Study Notes: A Minibinder for the UPF0102 Protein DRI52_02280

How does a small protein hold a surface where an exposed tryptophan and several leucines sit among charged side chains? The greasy patch asks for nonpolar cover, while the arginines and acids around it ask for partners of opposite charge, and one binder face must satisfy both. The target is UPF0102 protein DRI52_02280, from an unclassified member of the Chloroflexota, and the binder is a 68-residue minibinder. All structures and outcomes here are computed; no experiment has tested them.

Target sequence: MSRARKQLGQWGEDLAARYLQERGYVIRARNYRYSNVGEMDLVTERDGQLVFVEVRTRRGNAYGTPEESITSAKQARLAEVAQAYVQEHEWAGDWQIDVVAVELTPRGQLLRVTHLPNAIEGR

Starting binder sequence: MDRFSDLLSRFVAAPTVDLSMLTVEAGEPKSPSELLRRLEAVRPRVPSDEASQLMFRVLVDMTERRMQ

Folding the sequences together gives this model.
């Protein structure tokens, strides 16, 4: 694991969190881990709805979009982590899992941040 | 690592920050206040696209949180 890749992931999460906060989301948790199943990058809330967020950061014009590269296995793990959070906090309201894609140019400059609501099936 | 050194480490790793905008003539900033003043001085040169502006706001916010 390169230090640069780890720090880029941290920047992706910071950008996603700020992007969402500017749009009325409240950050409830970061890097919520459930057992050895997986980790949710952000747990947020807006208007009484719990919104789990997977942040995907990519450089260059790789195959597929960031949201298309999430495997079925990864999606299932994210759903399990979200369900664990919902149960642990006894959340009775609506919830969903979103993707925030952070795209960089080949030179590493931030190109755009894209929010994809309800991109991962949680139930 | 102290809080300011951690902040500088994050700036070095930032995907859109051209550090030369912040270090011309004066070398490495020595405090969050100095860094914030430099960030504000370069604000007019930040490209107007959404990504650049978002990145800049994150950098300012991180610096302000470390003000004493």
């Amino acid at each position: 694991m390169s230090r640069a890749r780890k720090q880029l992931g941290q920047w992706g999460e910071d950008l996603a969190a700020r992007y969402l906060q500017e749009r009325g989301y409240v950050i409830r948790a970061r890097n919520y881990r459930y057992s050895n199943v997986g980790e949710m990058d952000l747990v947020t809330e807006r208007d009484g709805q719990l919104v789990f967020v997977e942040v995907r950061t990519r450089r260059g014009n790789a195959y597929g979009t960031p949201e298309e590269s999430i495997t079925s296995a990864k999606q299932a793990r994210l759903a399990e982590v979200a369900q664990a959070y919902v149960q642990e906090h006894e959340w009775a309201g609506d919830w969903q899992i979103d993707v925030v894609a952070v795209e960089l140019t080949p030179r590493g400059q931030l190109l755009r941040v894209t929010h994809l609501p309800n991109a991962i099936e949680g139930r | 690592m102290d809080r300011f050194s951690d902040l500088l480490s994050r700036f070095v790793a930032a995907p859109t920050v051209d550090l030369s905008m912040l270090t011309v003539e004066a070398g490495e900033p020595k405090s969050p206040s100095e860094l914030l003043r430099r960030l504000e001085a370069v604000r007019p040169r930040v490209p107007s696209d959404e990504a650049s502006q978002l990145m800049f706001r994150v950098l300012v916010d991180m610096t302000e949180r470390r003000m004493q």

On the target, Leu8, Trp11, Leu15 and Arg18 lie on helices, Leu104 lies on a strand, and Arg107 to Leu110 form a loop. The starting binder meets them with its first helix, the loop after it, and its fourth helix. Each design below is compared with the running best, which at first is this starting binder.

If the binder carried glutamate in place of Pro15, aspartate in place of Arg57 and phenylalanine in place of Leu59, would its binding to the target get stronger?
Prediction: No, it would weaken greatly, and the starting binder remains the running best. Pro15, in the loop, covers target Leu8, Trp11 and Leu104. On helix 4, Arg57 pairs with target Glu22 and Leu59 rests on Trp11. The variant has no reliable modelled placement, so its new contacts are unknown. One likely factor is charge, since aspartate at 57 would face Glu22 with a like charge.

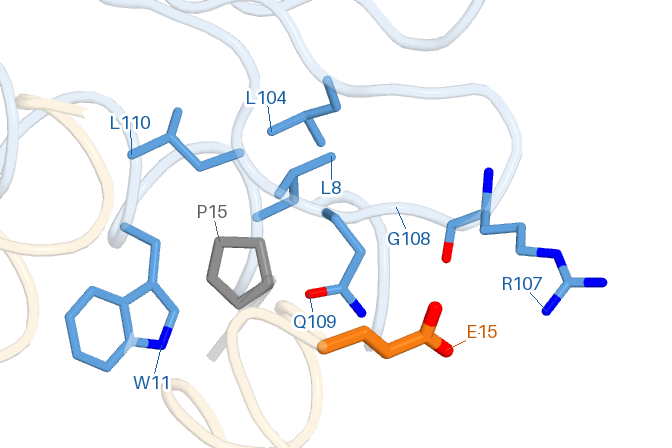
Close-up of glutamate in place of Pro15, laid onto the earlier design's pose, with the old side chain gray, the new one orange, and target Leu8, Trp11, Leu104, Arg107, Gly108, Gln109 and Leu110 blue. Here and below, any dashes link polar atoms that lie close in one sampled model; the discussion ignores those that don't recur across predictions.

If the variant with isoleucine in place of Met21 and alanine in place of Val58 were made, would it lose grip on the target?
Prediction: Yes, its grip would loosen greatly, so the running best is unchanged. Met21, on helix 2, has no lasting contact with the target. Val58, on helix 4, nestles against target Trp11, Leu15 and Arg18. The model cannot place this variant dependably. Alanine's smaller side chain probably covers less of that patch, though the two substitutions are not separated.

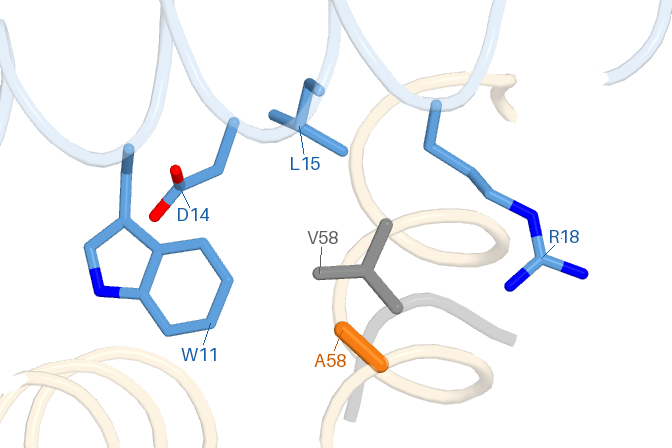
Close-up of alanine in place of Val58, laid onto the earlier design's pose, with target Trp11, Asp14, Leu15 and Arg18 drawn.

Does arginine in place of Thr16, with leucine in place of both Glu50 and Arg57, confer improved recognition of the target?
Prediction: No, recognition worsens, and the running best stands. Thr16, in the loop, touches target Gln109 and Leu110. On helix 4, Glu50 pairs with Arg23 and Arg57 with Glu22. No trustworthy pose shows what replaces these contacts. Leucine carries no charge, so losing both salt bridges is a plausible cause.

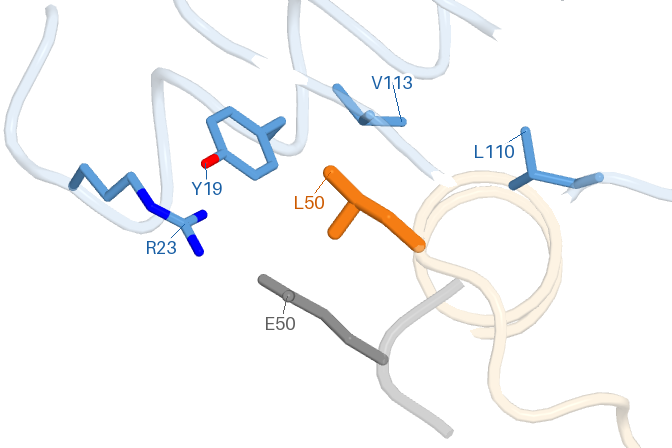
Close-up of leucine in place of Glu50, laid onto the earlier design's pose, with target Tyr19, Arg23, Leu110 and Val113 drawn.

If the binder carried tyrosine in place of Pro15, histidine in place of Arg57 and asparagine in place of Leu59, would its binding to the target get stronger?
Prediction: No, it would become much weaker, and nothing is carried forward. The same three positions cover target Leu8, Trp11 and Leu104 (Pro15), Glu22 (Arg57) and Trp11 (Leu59). The new arrangement cannot be modelled with assurance. Asparagine is polar, so it is probably a poorer neighbor for Trp11 than leucine is, but the loss cannot be assigned to one position.

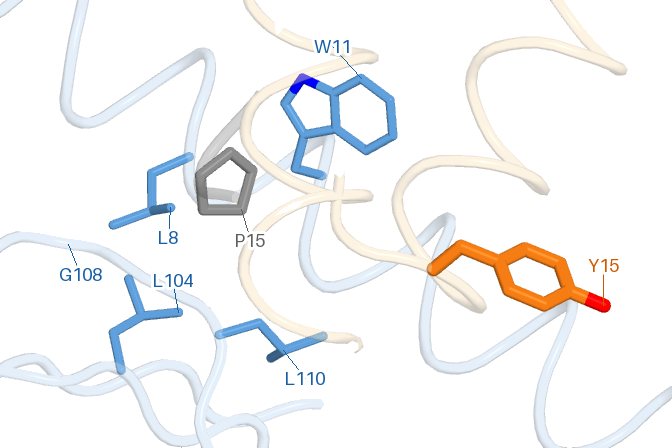
Close-up of tyrosine in place of Pro15, laid onto the earlier design's pose, with target Leu8, Trp11, Leu104, Gly108 and Leu110 drawn.

If the variant with asparagine in place of Ser9, glutamine in place of Arg10 and glutamine in place of Glu50 were made, would it lose grip on the target?
Prediction: Yes, its grip would slip badly, leaving the running best in place. On helix 1, Ser9 only grazes target Arg3 and Gln7, while Arg10 pairs with Asp14 and its backbone hydrogen-bonds to Trp11. Glu50 pairs with Arg23. The variant's pose is too uncertain to interpret. Glutamine is polar but uncharged, so neither salt bridge could persist, which may explain much of the loss.

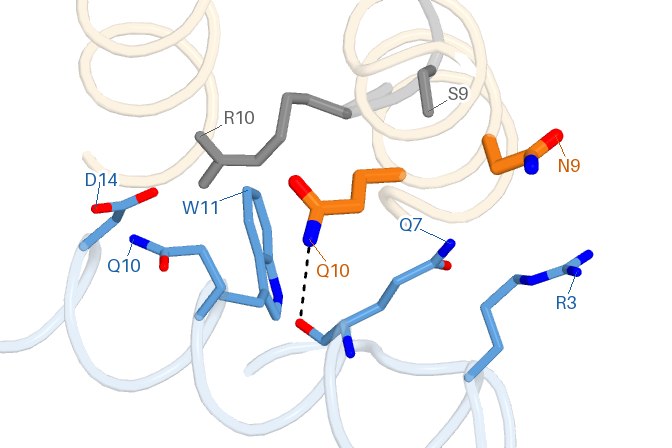
Close-up of glutamine in place of Arg10 and asparagine in place of Ser9, with target Arg3, Gln7, Gln10, Trp11 and Asp14 drawn.

Does isoleucine in place of Met21, together with glutamate in place of Val24, confer improved recognition of the target?
Prediction: No, recognition worsens, and the running best keeps Met21 and Val24. Both residues sit on helix 2, and in this pose neither has a steady contact with the target. The variant's own pose is unresolved, so the contacts do not explain the result.

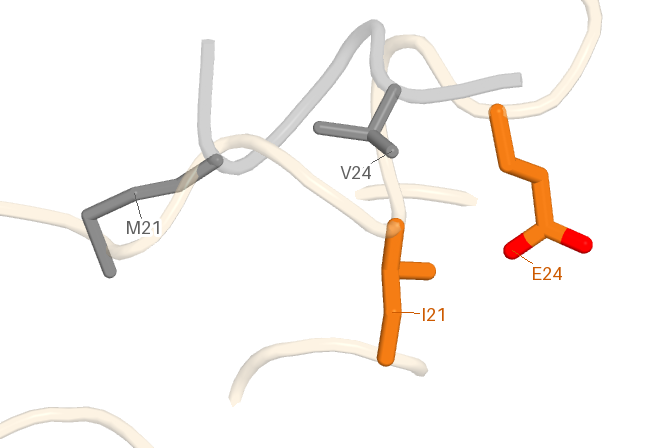
Close-up of glutamate in place of Val24 and isoleucine in place of Met21, with no target residue close enough to be drawn.

If the binder carried tyrosine in place of Leu54 and glutamate in place of Arg57, would its binding to the target get stronger?
Prediction: No, a large weakening is expected, and the running best holds. Leu54, on helix 4, lies against target Leu15, Arg18 and Tyr19, one turn before Arg57 and its partner Glu22. The model offers no firm view of the replacements. Glutamate at 57 would probably repel Glu22, but tyrosine's larger, partly polar side chain may matter too.

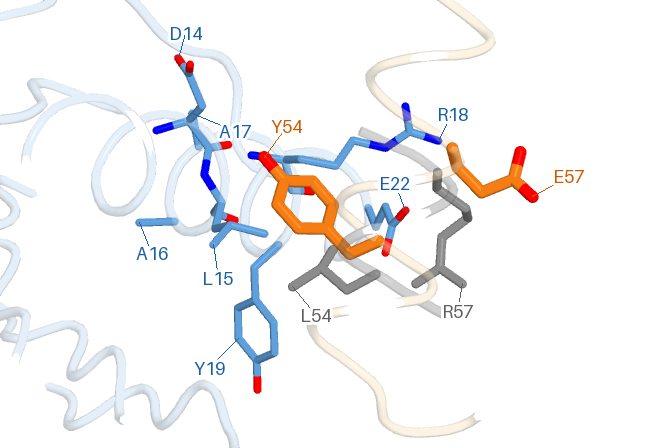
Close-up of tyrosine in place of Leu54 and glutamate in place of Arg57, laid onto the earlier design's pose, with target Asp14, Leu15, Ala16, Ala17, Arg18, Tyr19 and Glu22 drawn.

If the variant with glutamine in place of Pro15, methionine in place of Thr16 and tryptophan in place of Val58 were made, would it lose grip on the target?
Prediction: Yes, its grip would loosen severely, so the running best does not change. Pro15 and Thr16 line the loop beside target Leu104 and Leu110, and Val58 sits among Trp11, Leu15 and Arg18. How the variant would sit is unclear. Tryptophan is far larger than valine and may not fit that space, although the loop changes could also contribute.

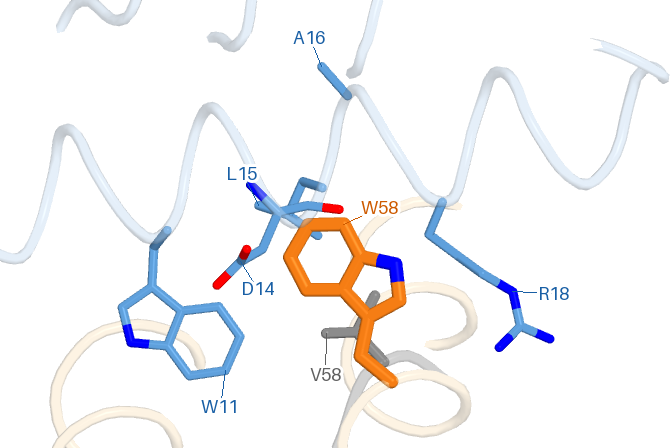
Close-up of tryptophan in place of Val58, laid onto the earlier design's pose, with target Trp11, Asp14, Leu15, Ala16 and Arg18 drawn.

Does leucine in place of Val58, with alanine in place of Asp61, confer improved recognition of the target?
Prediction: No, recognition falls sharply, and the running best survives. Val58 contacts target Trp11, Leu15 and Arg18; Asp61, further along helix 4, forms a salt bridge with Arg18. The variant yields no dependable pose. Since leucine is still nonpolar, the loss of aspartate's charge beside Arg18 is a reasonable suspect, but not an isolated one.

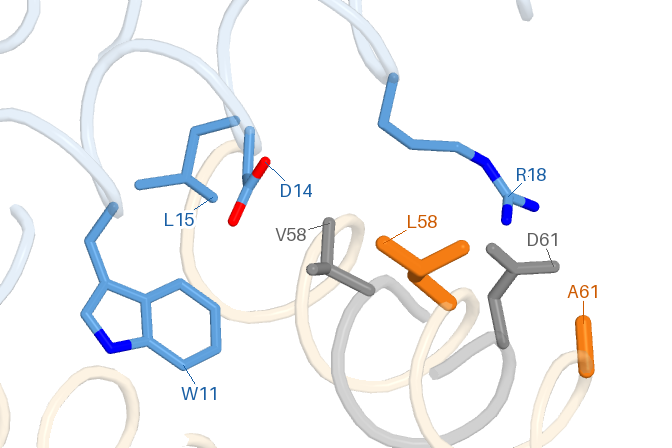
Close-up of leucine in place of Val58 and alanine in place of Asp61, laid onto the earlier design's pose, with target Trp11, Asp14, Leu15 and Arg18 drawn.

If the binder carried phenylalanine in place of both Ala51 and Leu59, would its binding to the target get stronger?
Prediction: No, it would be far weaker, and neither substitution is kept. Both residues are on helix 4: Ala51 touches target Leu110 and Leu59 touches Trp11. Where the new rings would go is not settled by the model. Phenylalanine suits greasy neighbors, so bulk, especially in place of small Ala51, is the likelier difficulty.

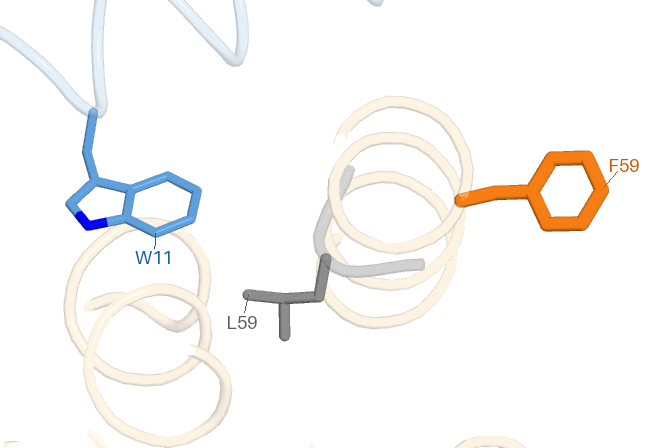
Close-up of phenylalanine in place of Leu59, laid onto the earlier design's pose, with target Trp11 drawn.

If the variant with alanine in place of Arg10, serine in place of Thr16 and glycine in place of Pro44 were made, would it lose grip on the target?
Prediction: Yes, its grip would loosen, and the running best stays. Here the new pose can be read, and it shifts. Ala10 rests on target Trp11 and Gly108 but can no longer pair with Asp14. Ser16 loses steady contact, and Pro44, on helix 3, had none to lose. Binder Leu7 gains Trp11, Leu54 gains Leu110 and Arg3 gains Gln10, while Ala14 and Pro15 leave Trp11 and Pro15 also leaves Leu104. The missing charge at position 10 may contribute, but the shift blurs any single cause.

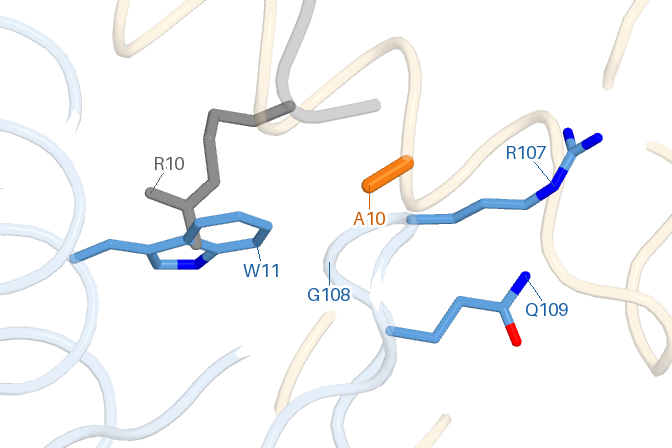
Close-up of alanine in place of Arg10, with the old binder laid onto the new pose and target Trp11, Arg107, Gly108 and Gln109 drawn.

Does alanine in place of Pro15, with arginine in place of Ala51 and leucine in place of Arg57, confer improved recognition of the target?
Prediction: No, recognition worsens greatly, and the running best is retained. Pro15 covers target Leu8, Trp11 and Leu104, Ala51 meets Leu110, and Arg57 pairs with Glu22. No pose is sure enough to show the new contacts. Leucine cannot keep the charge pairing with Glu22, which may be part of the problem.

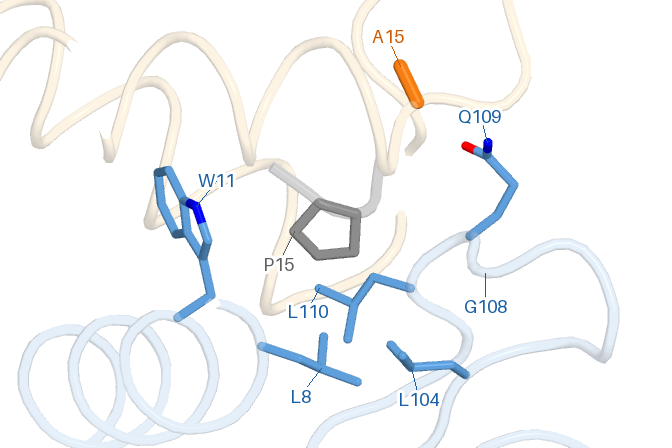
Close-up of alanine in place of Pro15, laid onto the earlier design's pose, with target Leu8, Trp11, Leu104, Gly108, Gln109 and Leu110 drawn.

If the binder carried serine in place of Thr16, leucine in place of Ser20 and lysine in place of Met62, would its binding to the target get stronger?
Prediction: Yes, it would get much stronger, and this design becomes the running best. The pose shifts. Leu20, on helix 2, now covers target Trp11, where Ser20 had no steady contact. Lys62, on helix 4, still touches Trp11 and adds a salt bridge with Asp14. Ser16 touches Gly108 and Gln109. Nearby, binder Val17 reaches Leu104 and bonds backbone to backbone with Gly108, and Asp18 pairs with Arg59. Arg10 gives up both its contacts, and Ala14 leaves Trp11. The gain plausibly reflects added nonpolar cover and better-matched charge, with credit shared among the three substitutions.

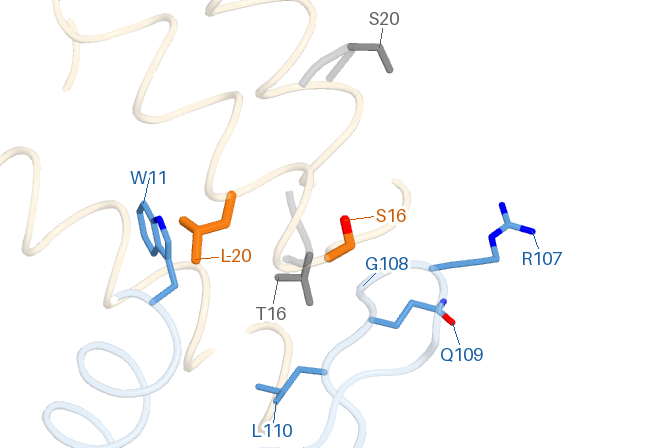
Close-up of serine in place of Thr16 and leucine in place of Ser20, with target Trp11, Arg107, Gly108, Gln109 and Leu110 drawn.

If the variant with histidine in place of Asp18 and tyrosine in place of Arg57 were made, would it lose grip on the target?
Prediction: Yes, its grip would weaken drastically, and the new running best is kept. In that design Asp18, on helix 2, pairs with target Arg59, while Arg57 pairs with Glu22 and lies along Arg18. The variant's placement is not reliable. Neither replacement carries the charge it removes, so lost pairing is a fair inference.

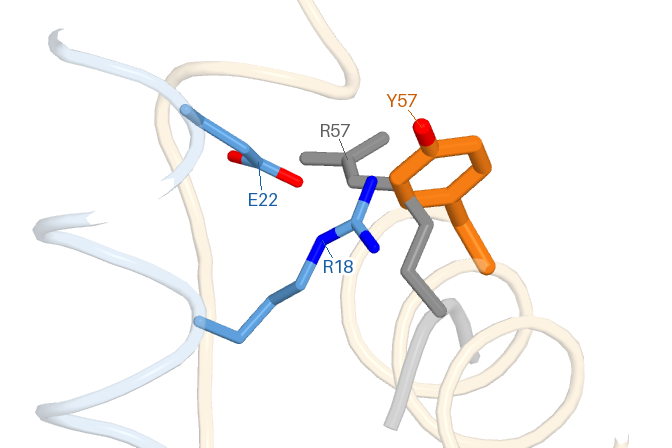
Close-up of tyrosine in place of Arg57, laid onto the earlier design's pose, with target Arg18 and Glu22 drawn.

Does methionine in place of Val24, with tyrosine in place of Arg57, confer improved recognition of the target?
Prediction: No, recognition drops by a wide margin, and the running best remains. In the shifted pose Val24 touches target Trp11, and Arg57 still pairs with Glu22. The model gives no clear picture of the variant. Methionine is nonpolar like valine, so the loss of charge at 57 seems the likelier trouble, though this is not isolated.

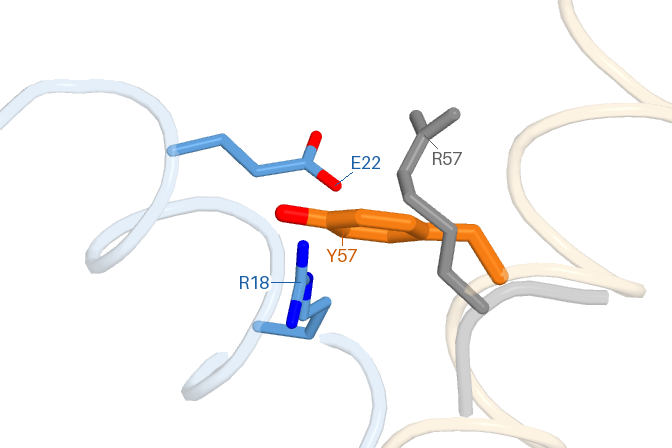
Close-up of tyrosine in place of Arg57, laid onto the earlier design's pose, with target Arg18 and Glu22 drawn.

If the binder carried serine in place of Val24 and proline in place of Glu50, would its binding to the target get stronger?
Prediction: No, it would weaken substantially, so neither substitution is adopted. This pose is readable: Ser24 still touches target Trp11, but Pro50 loses the salt bridge with Arg23. Binder Arg65 gains one with Asp14, which does not rescue the design. Proline tends to disrupt helices, and that may cost more than the contacts show.

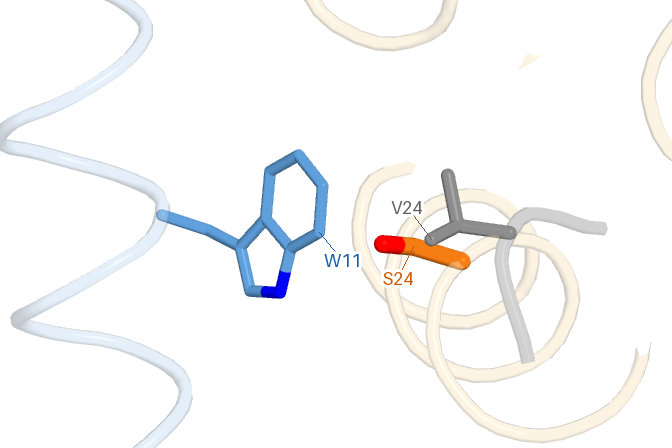
Close-up of serine in place of Val24, with target Trp11 drawn.

If the variant with glutamate in place of Pro15, asparagine in place of Leu20 and proline in place of Asp61 were made, would it lose grip on the target?
Prediction: Yes, its grip would fail to a large degree, and the running best is untouched. Pro15 now only brushes target Gln109, but Leu20 covers Trp11 and Asp61 pairs with Arg18. The variant cannot be placed with certainty. Asparagine is less greasy than leucine and proline has no charge for Arg18, so either change could hurt.

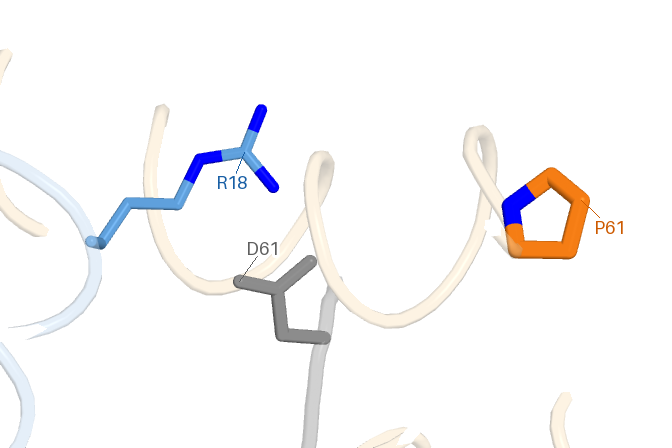
Close-up of proline in place of Asp61, laid onto the earlier design's pose, with target Arg18 drawn.

Does isoleucine in place of Met21, together with glutamate in place of Val24, confer improved recognition of the target now that the pose has shifted?
Prediction: Yes, recognition improves, and this design replaces the running best. The same pair did worse in the starting binder, where positions 21 and 24 had no steady contact. Here both face target Trp11. Ile21 touches Gln7, Leu8 and Trp11, and Glu24 keeps its contact with Trp11 while adding a hydrogen bond to it. Binder Glu25 gains a hydrogen bond to Gln7, and Leu59 returns to Trp11. The different setting probably explains the reversal, but the two substitutions are never tested apart.

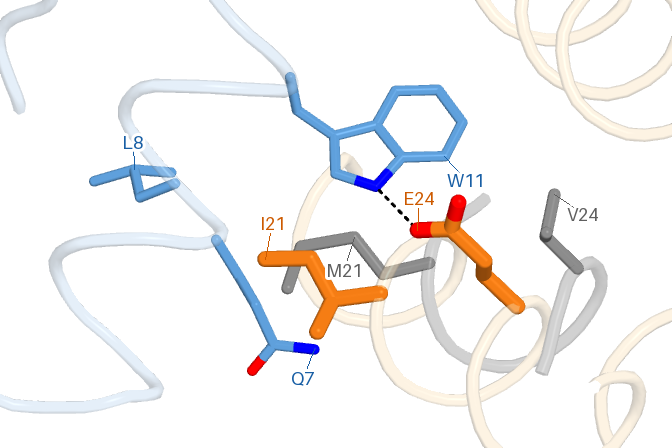
Close-up of isoleucine in place of Met21 and glutamate in place of Val24, with target Gln7, Leu8 and Trp11 drawn.

This last design is the overall best, predicted to be far better than the start. It carries Ser16, Leu20, Ile21, Glu24 and Lys62.

Final binder sequence: MDRFSDLLSRFVAAPSVDLLILTEEAGEPKSPSELLRRLEAVRPRVPSDEASQLMFRVLVDKTERRMQ

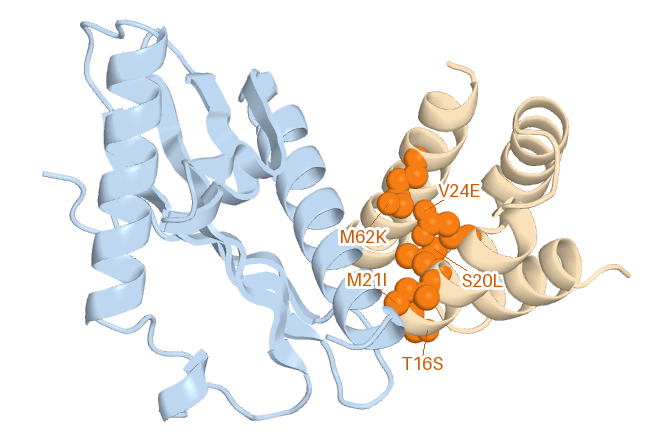
The whole final complex, with the target pale blue, the binder pale orange, and the side chains that differ from the start shown as orange spheres.

What does this target want from a binder? The predictions favor two helices closing around target Trp11. On helix 2, they favor nonpolar side chains at 17, 20 and 21, with Glu24 hydrogen-bonding to Trp11. Acids suit 18 and 25, facing target Arg59 and Arg3. On helix 4, positions 54, 58 and 59 call for nonpolar side chains of the right size: the smaller and larger replacements tried at 58 all accompany losses, as do phenylalanine and asparagine at 59. A small residue fits 51, near Leu110. Charge should be matched: a base at 57 for Glu22, an acid at 61 for Arg18, and bases at 62 and 65 for Asp14. Every replacement of Arg57 or Asp61 accompanies a loss, though never alone. The predictions also advise against removing Glu50, with the same caution. Pro15 is less clear, because its replacements always come with others and its own contacts fade once the pose shifts. Finally, a substitution should be judged in its setting, as positions 21 and 24 show.